Interviewer: An arginine on one of the target's loops meets two binder helices at once. The target is a bacterial RNA polymerase sigma-70 domain-containing protein, and the design is an 85-residue minibinder.

The target sequence is: MMATKNMNITEILEGFHKVLDSLTEKERSVITRRMGFETKKETLQQIGDRYGITRERVRQIEDVGIQKIGRIMKVSNLAYIQEKGEEIVRMHGNIVTRDRLVSALIAELGIEGASYESILDIMLQSDFSLRRSKPKLGTHTYFYFPEVSKKMIESIHKEAVKILKRRGDIMEMSLLYETIRSNLFAQFGKLETIMIDSIMDVYIDIIKGEKKYIGLEKWKILNPSTLKDKAVYVLKKEKEPMHFMDISNKITEFFHEPVKISTIHNELIRNDDFVLIGRGIYVLKDWGYQSGTVLDVILDIFKKAGEPLSTDEITARVLKKRQVKKTTIYMNLQNKKYIERVGRNLYQAKA

The starting binder is: MRAMAEELLRKLRGYAAEYFYPRGPDPEAERLLRELAFARSDAEGDRAFGRLARYMARRGLSEMDILDFYVAWLYAKRRLRKRYR

The predicted pose of the binder on its target:
């Protein structure tokens, strides 16, 4: 039988209504209410209360209805939709998130619209060749073929987390995936890179970043949403003190979002994670630099030392905490209001 | 008196010294820094900074130098306001 041309949304809806007509009235009601098709979306408990039955019984009715849909779909003009869905799953290494699969299928069918996702999900659920993941904390819903075992999926995730935690920082996807393949070869043989990549999408604690980087969700550096987070990202990526104008320029470059000068300096001023250490030069608080004037740094050095210090000792300690010229340090040592000379080349804070 | 304003003035002097090395600020600079540190409102502070900015321009400092000093003033003021309340 020749393959049918892509149907428009009206034809798909008409076909789906014909499939639903094959169900009992109760089966049809449960399925349509569960997915919100032409009615208000309801929970298993709400439907159970409506019919005076348990939520487990509602689930059983839904399961029977889905199986009936699957048998009818095989002989309907909608079968090609399931076939296209299977091709997409194969192209992703036999596993793919529900959202990614449905989005790709919508694009393939040329039917844009959020209201059609549940219908496609039901059609995919009814495909006997596919499996749909059960709800599990920490995962997105996904579809897969049976040759991808749950043990394989879980082992790949555990290994990814282990490698990322040992590194303690983001890493290139290619390096992570090759390490996973190598470490799990004895257990699973050759693992396809595209399958590993698809499995990384399944887990909420794994975040793919820009330019083929990957890490753990708790590392916000991969998914910055606020101006503060974007400034932190830029500083961590560049790994050096930066002028606030340069921070702004890098935010614009990395996130394609122009940032007004007043907006960036207000954020850097108000957030304690950022420390001003020079003429408009910021660092992150955790980098060990000290804020304030050069005089403030010198007075703090004297306080911590508890004894007179030489010019060379003071200079070395100041330069560890500030980006400043030696002549500025020498000038501050001449500030007789706060600093006294107590010997040859020896200084202390004035009492 | 205003202990916060005196500490802010000390910090502003320290920042100004980094711009005016090796001679440091002159009496006009000292007067302008004091007006800025003792401003009683944001509007008064903005006007005082405007006067200081014109002085800095006359001394040949760049727009970036002036903006950097503006940032330092706001930074110090915010951190001192947190410490004193």
């Amino acid at each position: 039988m020749m393959a049918t041309k892509n149907m428009n949304i009206t034809e798909i809806l008409e076909g789906f209504h014909k499939v639903l007509d094959s169900l009992t009235e109760k089966e049809r009601s449960v399925i349509t209410r569960r997915m919100g098709f032409e009615t208000k979306k309801e929970t298993l408990q709400q439907i159970g209360d409506r019919y005076g039955i348990t939520r487990e019984r509602v689930r059983q009715i839904e399961d029977v209805g889905i199986q009936k849909i699957g048998r009818i779909m095989k002989v309907s003009n909608l079968a090609y939709i399931q076939e296209k869905g299977e091709e997409i799953v194969r192209m992703h290494g036999n596993i793919v998130t529900r959202d990614r699969l449905v989005s790709a299928l919508i694009a393939e069918l040329g039917i844009e619209g959020a209201s059609y996702e549940s219908i496609l999900d039901i059609m995919l659920q009814s495909d006997f060749s596919l499996r749909r993941s059960k709800p599990k904390l920490g995962t997105h819903t996904y579809f897969y073929f049976p040759e991808v075992s749950k043990k394989m999926i879980e082992s790949i995730h555990k290994e990814a987390v282990k490698i990322l935690k040992r590194r303690g920082d983001i890493m290139e996807m290619s390096l992570l995936y090759e390490t996973i393949r190598s470490n799990l070869f004895a257990q699973f043989g050759k693992l396809e890179t595209i399958m590993i990549d698809s499995i990384m999408d399944v887990y909420i604690d794994i975040i793919k970043g820009e330019k083929k980087y990957i890490g753990l969700e708790k590392w916000k550096i991969l998914n910055p949403s606020t101006l503060k987070d974007k400034a932190v990202y830029v500083l961590k990526k560049e790994k050096e003190p930066m002028h606030f104008m340069d921070i702004s320029n890098k935010i614009t470059e990395f996130f394609h979002e122009p940032v007004k000068i007043s907006t960036i300096h207000n954020e850097l001023i108000r957030n304690d994670d950022f420390v001003l250490i020079g003429r408009g030069i910021y660092v992150l608080k955790d980098w060990g630099y000290q804020s304030g004037t050069v005089l403030d740094v010198i007075l703090d050095i004297f306080k911590k030392a508890g004894e007179p210090l030489s010019t060379d000792e003071i200079t070395a300690r100041v330069l560890k905490k500030r980006q400043v010229k030696k002549t500025t340090i020498y000038m501050n040592l001449q500030n007789k209001k706060y600093i006294e000379r107590v010997g040859r080349n020896l200084y202390q804070a004035k009492a | 008196m205003r202990a916060m304003a005196e500490e802010l003035l000390r910090k502003l002097r320290g920042y100004a010294a980094e711009y005016f090395y090796p001679r440091g600020p002159d009496p006009e600079a000292e007067r302008l820094l004091r007006e800025l540190a003792f401003a009683r409102s944001d509007a008064e502070g903005d006007r005082a900074f405007g006067r200081l900015a014109r002085y800095m321009a006359r001394r040949g400092l760049s727009e970036m130098d002036i903006l950097d000093f503006y940032v330092a003033w706001l930074y110090a003021k915010r951190r001192l306001r947190k410490r004193y309340r």

How do they fit together?

Designer: Binder helices 1 and 4 both reach that arginine, R279. Every residue we name above 240 is the target's, and the rest are the binder's. All structures and binding verdicts here are computed, with no experiment behind them. Each step modifies the running best, initially the starting binder.

Interviewer: We begin with E to Y at position 18. E18 forms a salt bridge with R322, and its backbone hydrogen-bonds to R279. Which direction does binding move?

Designer: Sharply downward, in the prediction. No reliable pose emerges. Tyrosine removes the charge and may be too bulky here.

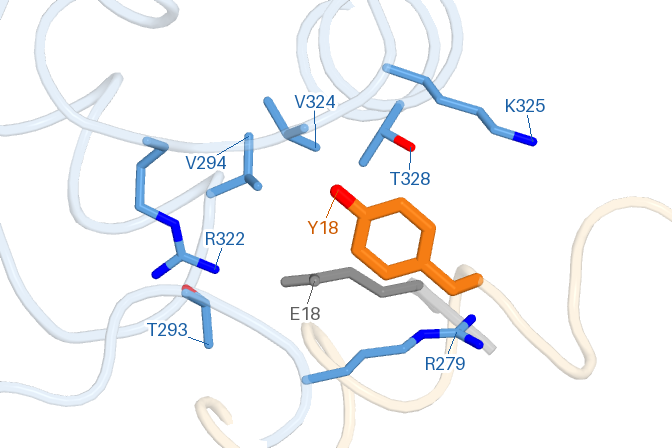
E to Y at position 18 is overlaid on the earlier pose, with the old side chain gray, the new one orange, and target R279, V294 and R322 blue. The close-ups each come from a single predicted structure, whose polar contacts are dashed; the text goes by what most predictions agree on, which may be fewer bonds.

Interviewer: Should I prioritize R to H at position 10 with R to N at position 79? R10 pairs with D296 and touches Y338. R79 pairs with D272 and hydrogen-bonds to the I269 and F274 backbones.

Designer: No, predicted binding falls, and the placement is uncertain. The shorter side chains probably miss those partners, though neither can be blamed separately.

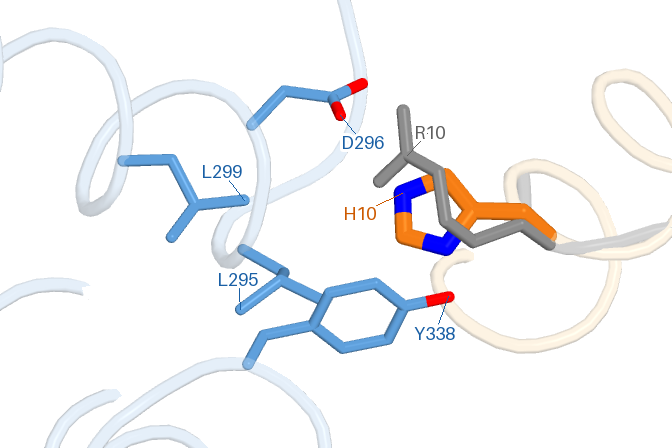
R to H at position 10 is overlaid on the earlier pose near target D296 and Y338.

Interviewer: Choose a label for L to I at position 67 with D to Y at position 68: beneficial, detrimental or neutral. On helix 4, L67 rests against F244, while D68 hydrogen-bonds to H243 and touches R279.

Designer: Detrimental, as modelled, with no dependable pose. Tyrosine may crowd a polar spot, or isoleucine's branching may suit the helix less.

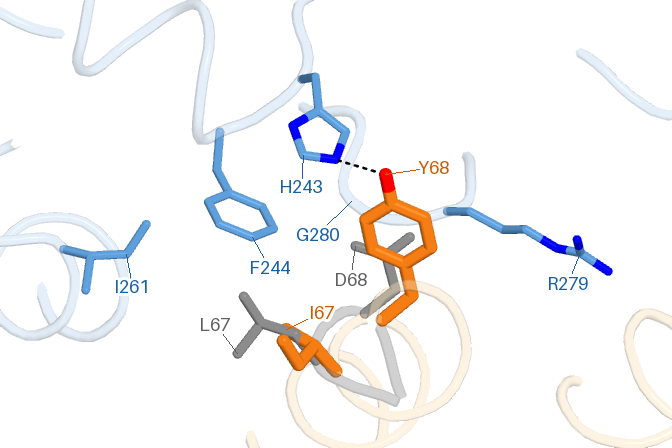
L to I at position 67 and D to Y at position 68 appear with target H243, F244 and R279.

Interviewer: Judge E to A at position 18, replacing R322's partner. Does binding drop?

Designer: Yes, it is predicted to drop steeply, leaving the pose unresolved. Alanine is small, so losing the acidic group probably matters apart from any crowding.

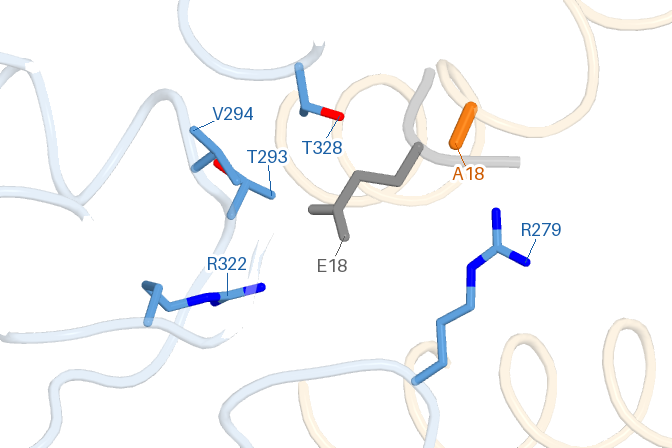
E to A at position 18 is overlaid on the earlier pose near target R279 and R322.

Interviewer: Take R to N at position 10 and D to Q at position 68, the partners of D296 and H243 respectively. Which way does binding move?

Designer: Predicted binding stays about flat, so the running best stands. N10 loses the salt bridge and only grazes Y338. Q68 keeps the H243 bond and adds one to R279's backbone. Either the bridge is dispensable or the changes offset each other.

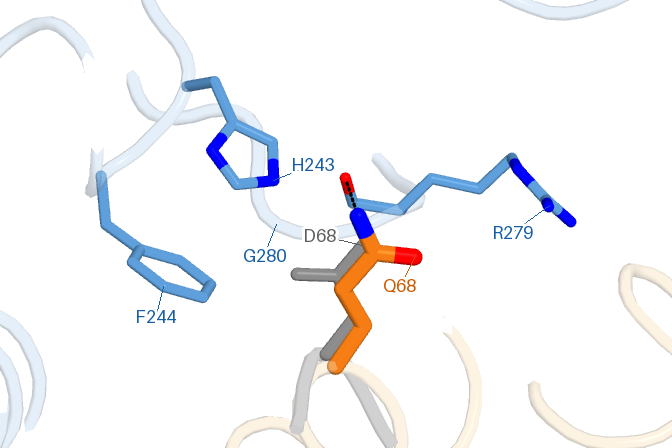
D to Q at position 68 appears with target H243 and R279.

Interviewer: Y75 lies against I269, L276, Y282 and S291, and hydrogen-bonds to L276's backbone. Should I prioritize Y to V at position 75?

Designer: No, expected binding falls heavily, and no convincing pose remains. Valine is hydrophobic but probably cannot span this patch, and it has no hydroxyl to offer.

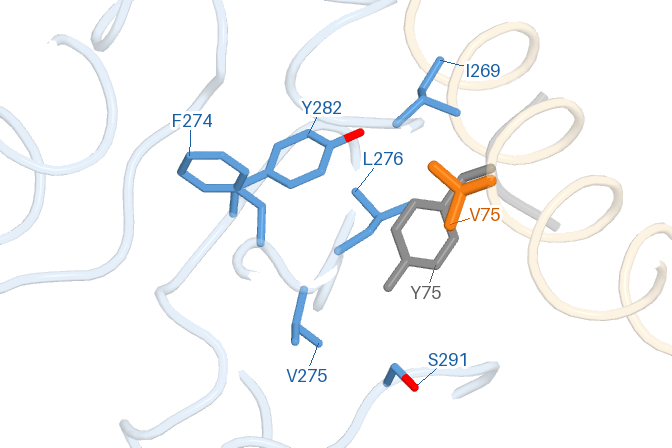
Y to V at position 75 appears with target I269, L276 and Y282.

Interviewer: How would you label R to L at position 10 with E to Q at position 18? The originals pair with D296 and R322.

Designer: Strongly detrimental in the prediction, with no trustworthy placement. Glutamine keeps glutamate's size without its charge, which fits a need for an acid there, although leucine may contribute.

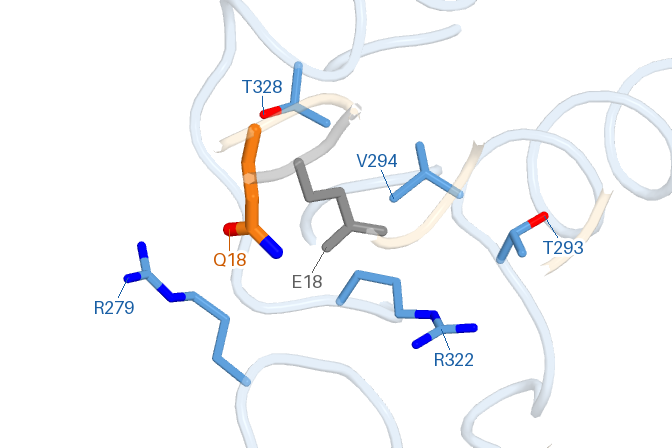
E to Q at position 18 appears with target R279 and R322.

Interviewer: Y15, on helix 1, covers G292 and T293. Does binding drop with Y to R at position 15?

Designer: Yes, computed binding drops greatly, and the binder has no clear pose. A flat ring plausibly fits against this loop better than a flexible, charged chain.

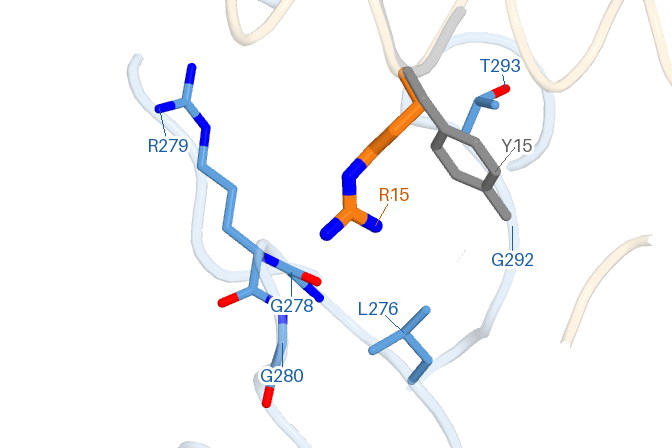
Y to R at position 15 is overlaid on the earlier pose near target G292 and T293.

Interviewer: Next come F to E at position 20 and D to N at position 68. F20, in a loop, has no steady contact, and D68 meets H243 and R279. Where does binding go?

Designer: Upward, as predicted by the model, and both replacements join the running best. N68 keeps both contacts, E20 brushes M331, and D65 loses its salt bridge with R279. These contacts do not readily explain the gain.

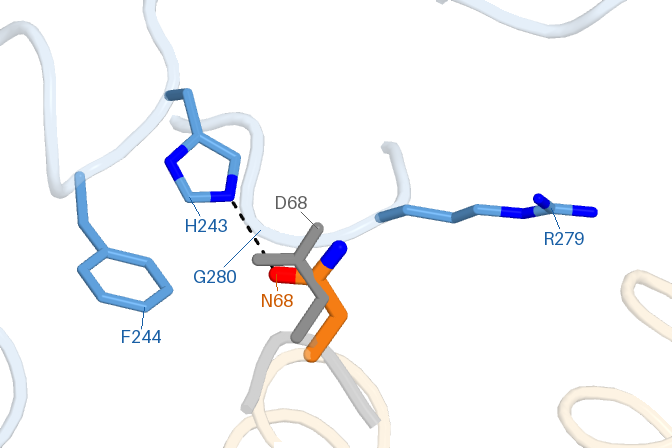
D to N at position 68 appears with target H243 and R279.

Interviewer: V71 nestles against F244, H265 and Y282. Is V to K at position 71 worth prioritizing?

Designer: No, predicted binding falls sharply, without a credible pose. Lysine probably pushes a long, charged side chain into a snug aromatic pocket.

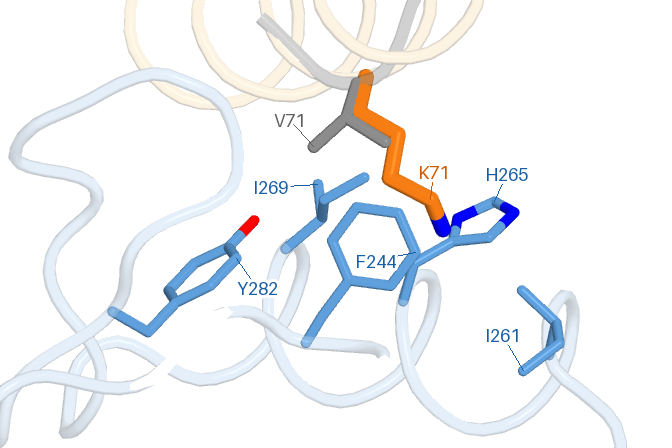
V to K at position 71 is overlaid on the earlier pose near target F244, H265 and Y282.

Interviewer: E18 now touches V294 and T328 as well as R279 and R322. Which label fits E to D at position 18?

Designer: Beneficial in the model, making this the running best. D18 gives up the R322 bridge, stays against V294, and hydrogen-bonds to V294's backbone and to N332. The shorter acid seems better placed for these partners.

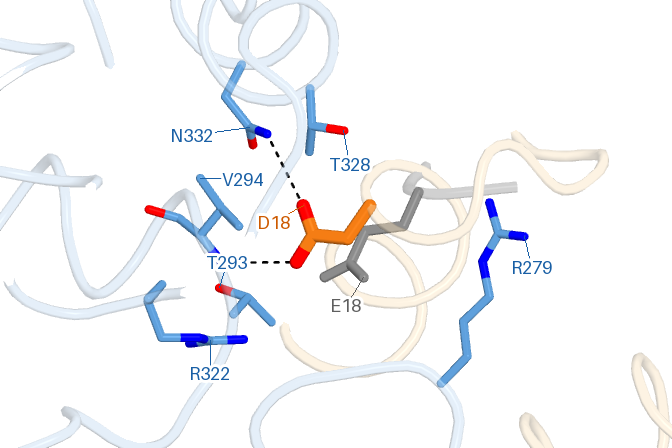
E to D at position 18 appears with target V294, R322 and N332.

Interviewer: Judge D to L at position 18 with E to F at position 20. D18 makes those hydrogen bonds, and E20 currently pairs with R279. Does binding drop?

Designer: Yes, modelled binding plunges, and the pose is uncertain. Neither hydrophobic side chain can make those polar contacts. Earlier steps suggest position 18 as a cause, but this one does not isolate it.

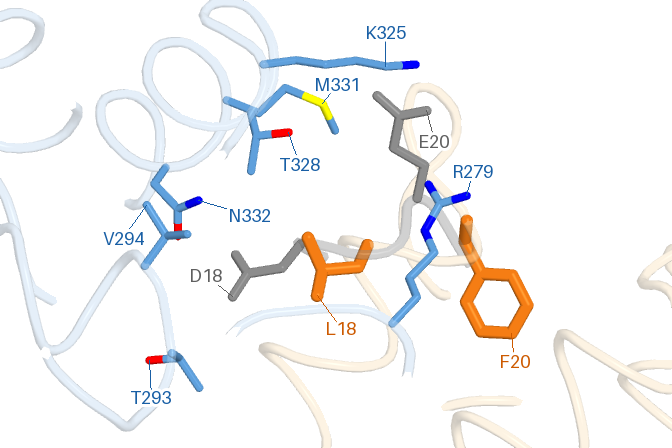
D to L at position 18 and E to F at position 20 are overlaid on the earlier pose near target R279, V294 and N332.

Interviewer: G14, on helix 1, just skims T293. Which direction does binding take with G to F at position 14?

Designer: Far downward, by prediction. F14 reaches R322 and the binder shifts. Y15 trades T293 for L276, D18 trades its V294 hydrogen bond for R279 contacts, and K11 loses its bridge to D296. The ring likely has no room in the earlier arrangement.

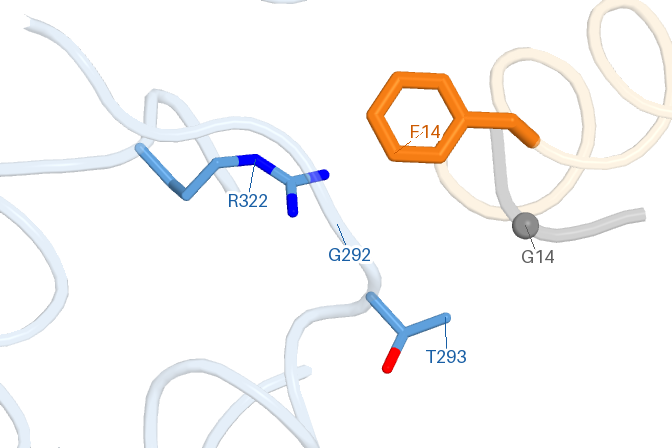
G to F at position 14 appears with target G292, T293 and R322.

Interviewer: Should I prioritize K to L at position 11 with R to H at position 78? K11 pairs with D296, and R78 leans on I269 and R270.

Designer: Yes, predicted binding rises, and both are carried forward. L11 lightly touches T293 and D296, while H78 keeps both neighbors. Less positive charge beside R270 may help, as may leucine's preference for helices, but their shares are unknown.

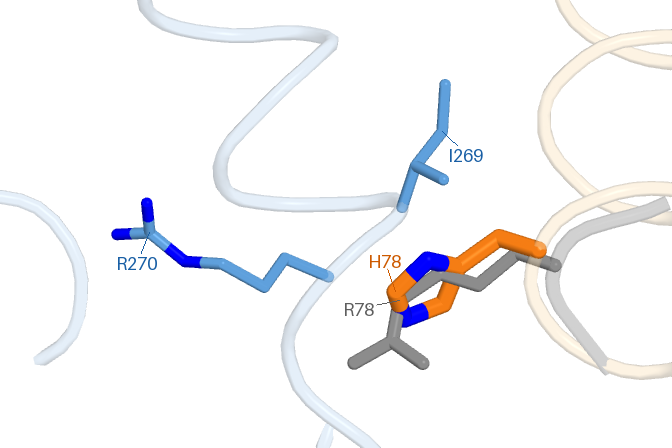
R to H at position 78 appears with target I269 and R270.

Interviewer: Choose a label for E to D at position 20 with V to Y at position 71. E20 now pairs with K325, and V71 sits among F244, H265 and Y282.

Designer: Detrimental, as computed. D20 has no steady partner, and Y71 keeps F244 and H265 but loses Y282. Y15 leaves G292 and T293, and L74 leaves I269, despite gains at M64 and R79. Tyrosine may wedge the surfaces apart, and aspartate may fall short of K325.

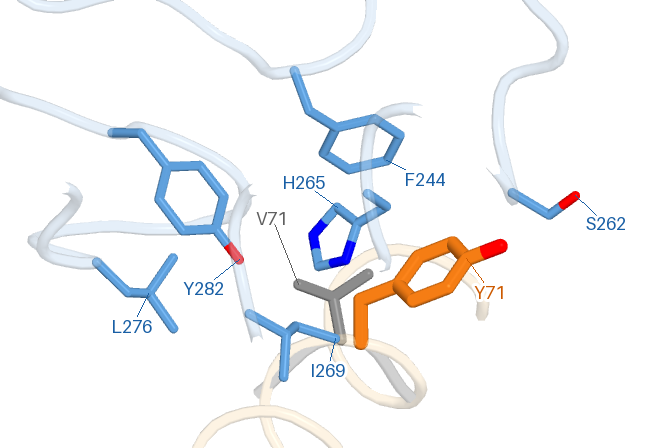
V to Y at position 71 appears with target F244, H265 and Y282.

Interviewer: N68 bonds to H243 and touches R279, while L74 rests on I269. Does binding drop with N to Y at position 68 and L to Y at position 74?

Designer: Yes, the predicted drop is large. Y68 lies against H243, R279 and G280 without the hydrogen bond, and Y74 hardly meets I269. R79 and K82 gain bonds to the target's backbone, but Y15, M64 and L67 lose contacts. Together the rings probably disturb the close fit.

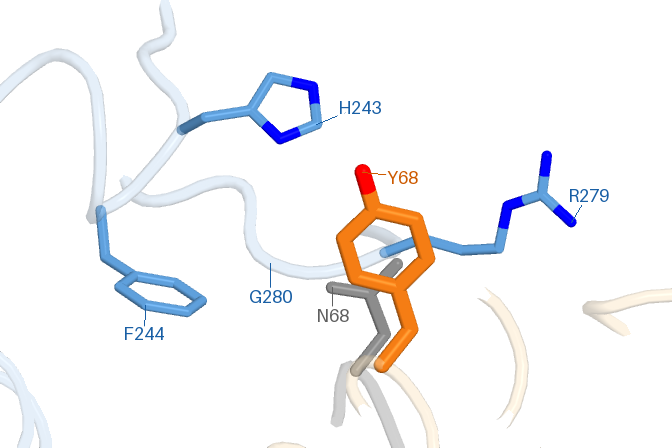
N to Y at position 68 appears with target H243, R279 and G280.

Interviewer: E20 pairs with K325, and L67 contacts F244. Where does binding move with E to F at position 20 and L to I at position 67?

Designer: Downward, in the model. I67 still meets F244, and P22 and R23 gain contact with M331, but F20 finds no steady partner. The lost salt bridge is a plausible cause, although isoleucine may also cost something.

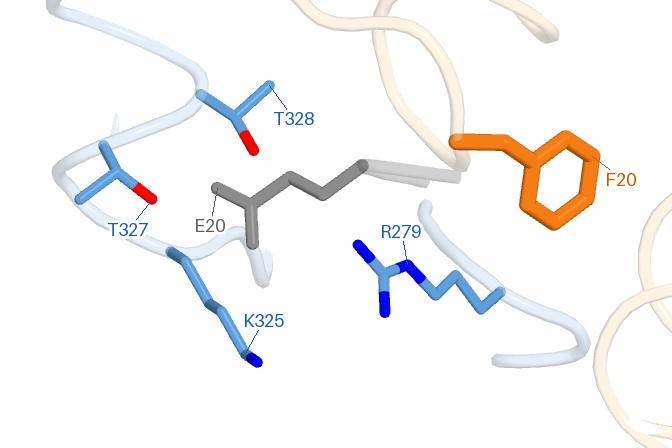
E to F at position 20 appears with target R279 and K325.

Interviewer: Which design is best overall?

Designer: The one carrying L11, D18, E20, N68 and H78. Its predicted binding is far better than the starting binder's, and its interface is modelled with confidence.

Its sequence is: MRAMAEELLRLLRGYAADYEYPRGPDPEAERLLRELAFARSDAEGDRAFGRLARYMARRGLSEMDILNFYVAWLYAKHRLRKRYR

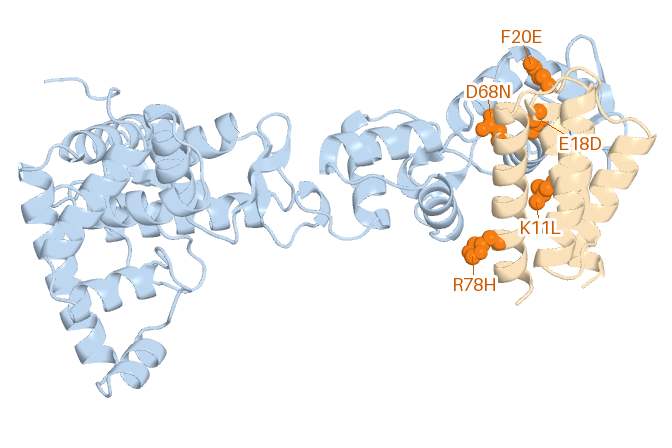
The final complex shows the target in pale blue and the binder in pale orange, with side chains that differ from the start as orange spheres.

Interviewer: What does this target want from a binder?

Designer: Around helix 1, the predictions favor glycine at 14, tyrosine at 15 against G292 and T293, and an acid at 18, preferably aspartate beside V294. Glutamate at 20 can reach K325, though its support comes only from paired replacements.

On helix 4, they favor compact valine at 71 and tyrosine at 75, flanked by leucines against F244 and I269. Paired replacements also point to a modest polar side chain at 68 for H243 and arginine at 79 for D272 and the nearby backbone.

They disfavor removing the acid at 18, putting positive charge at 15 or 71, shrinking 75, and adding large rings at 14 or, less certainly, at 68, 71 and 74.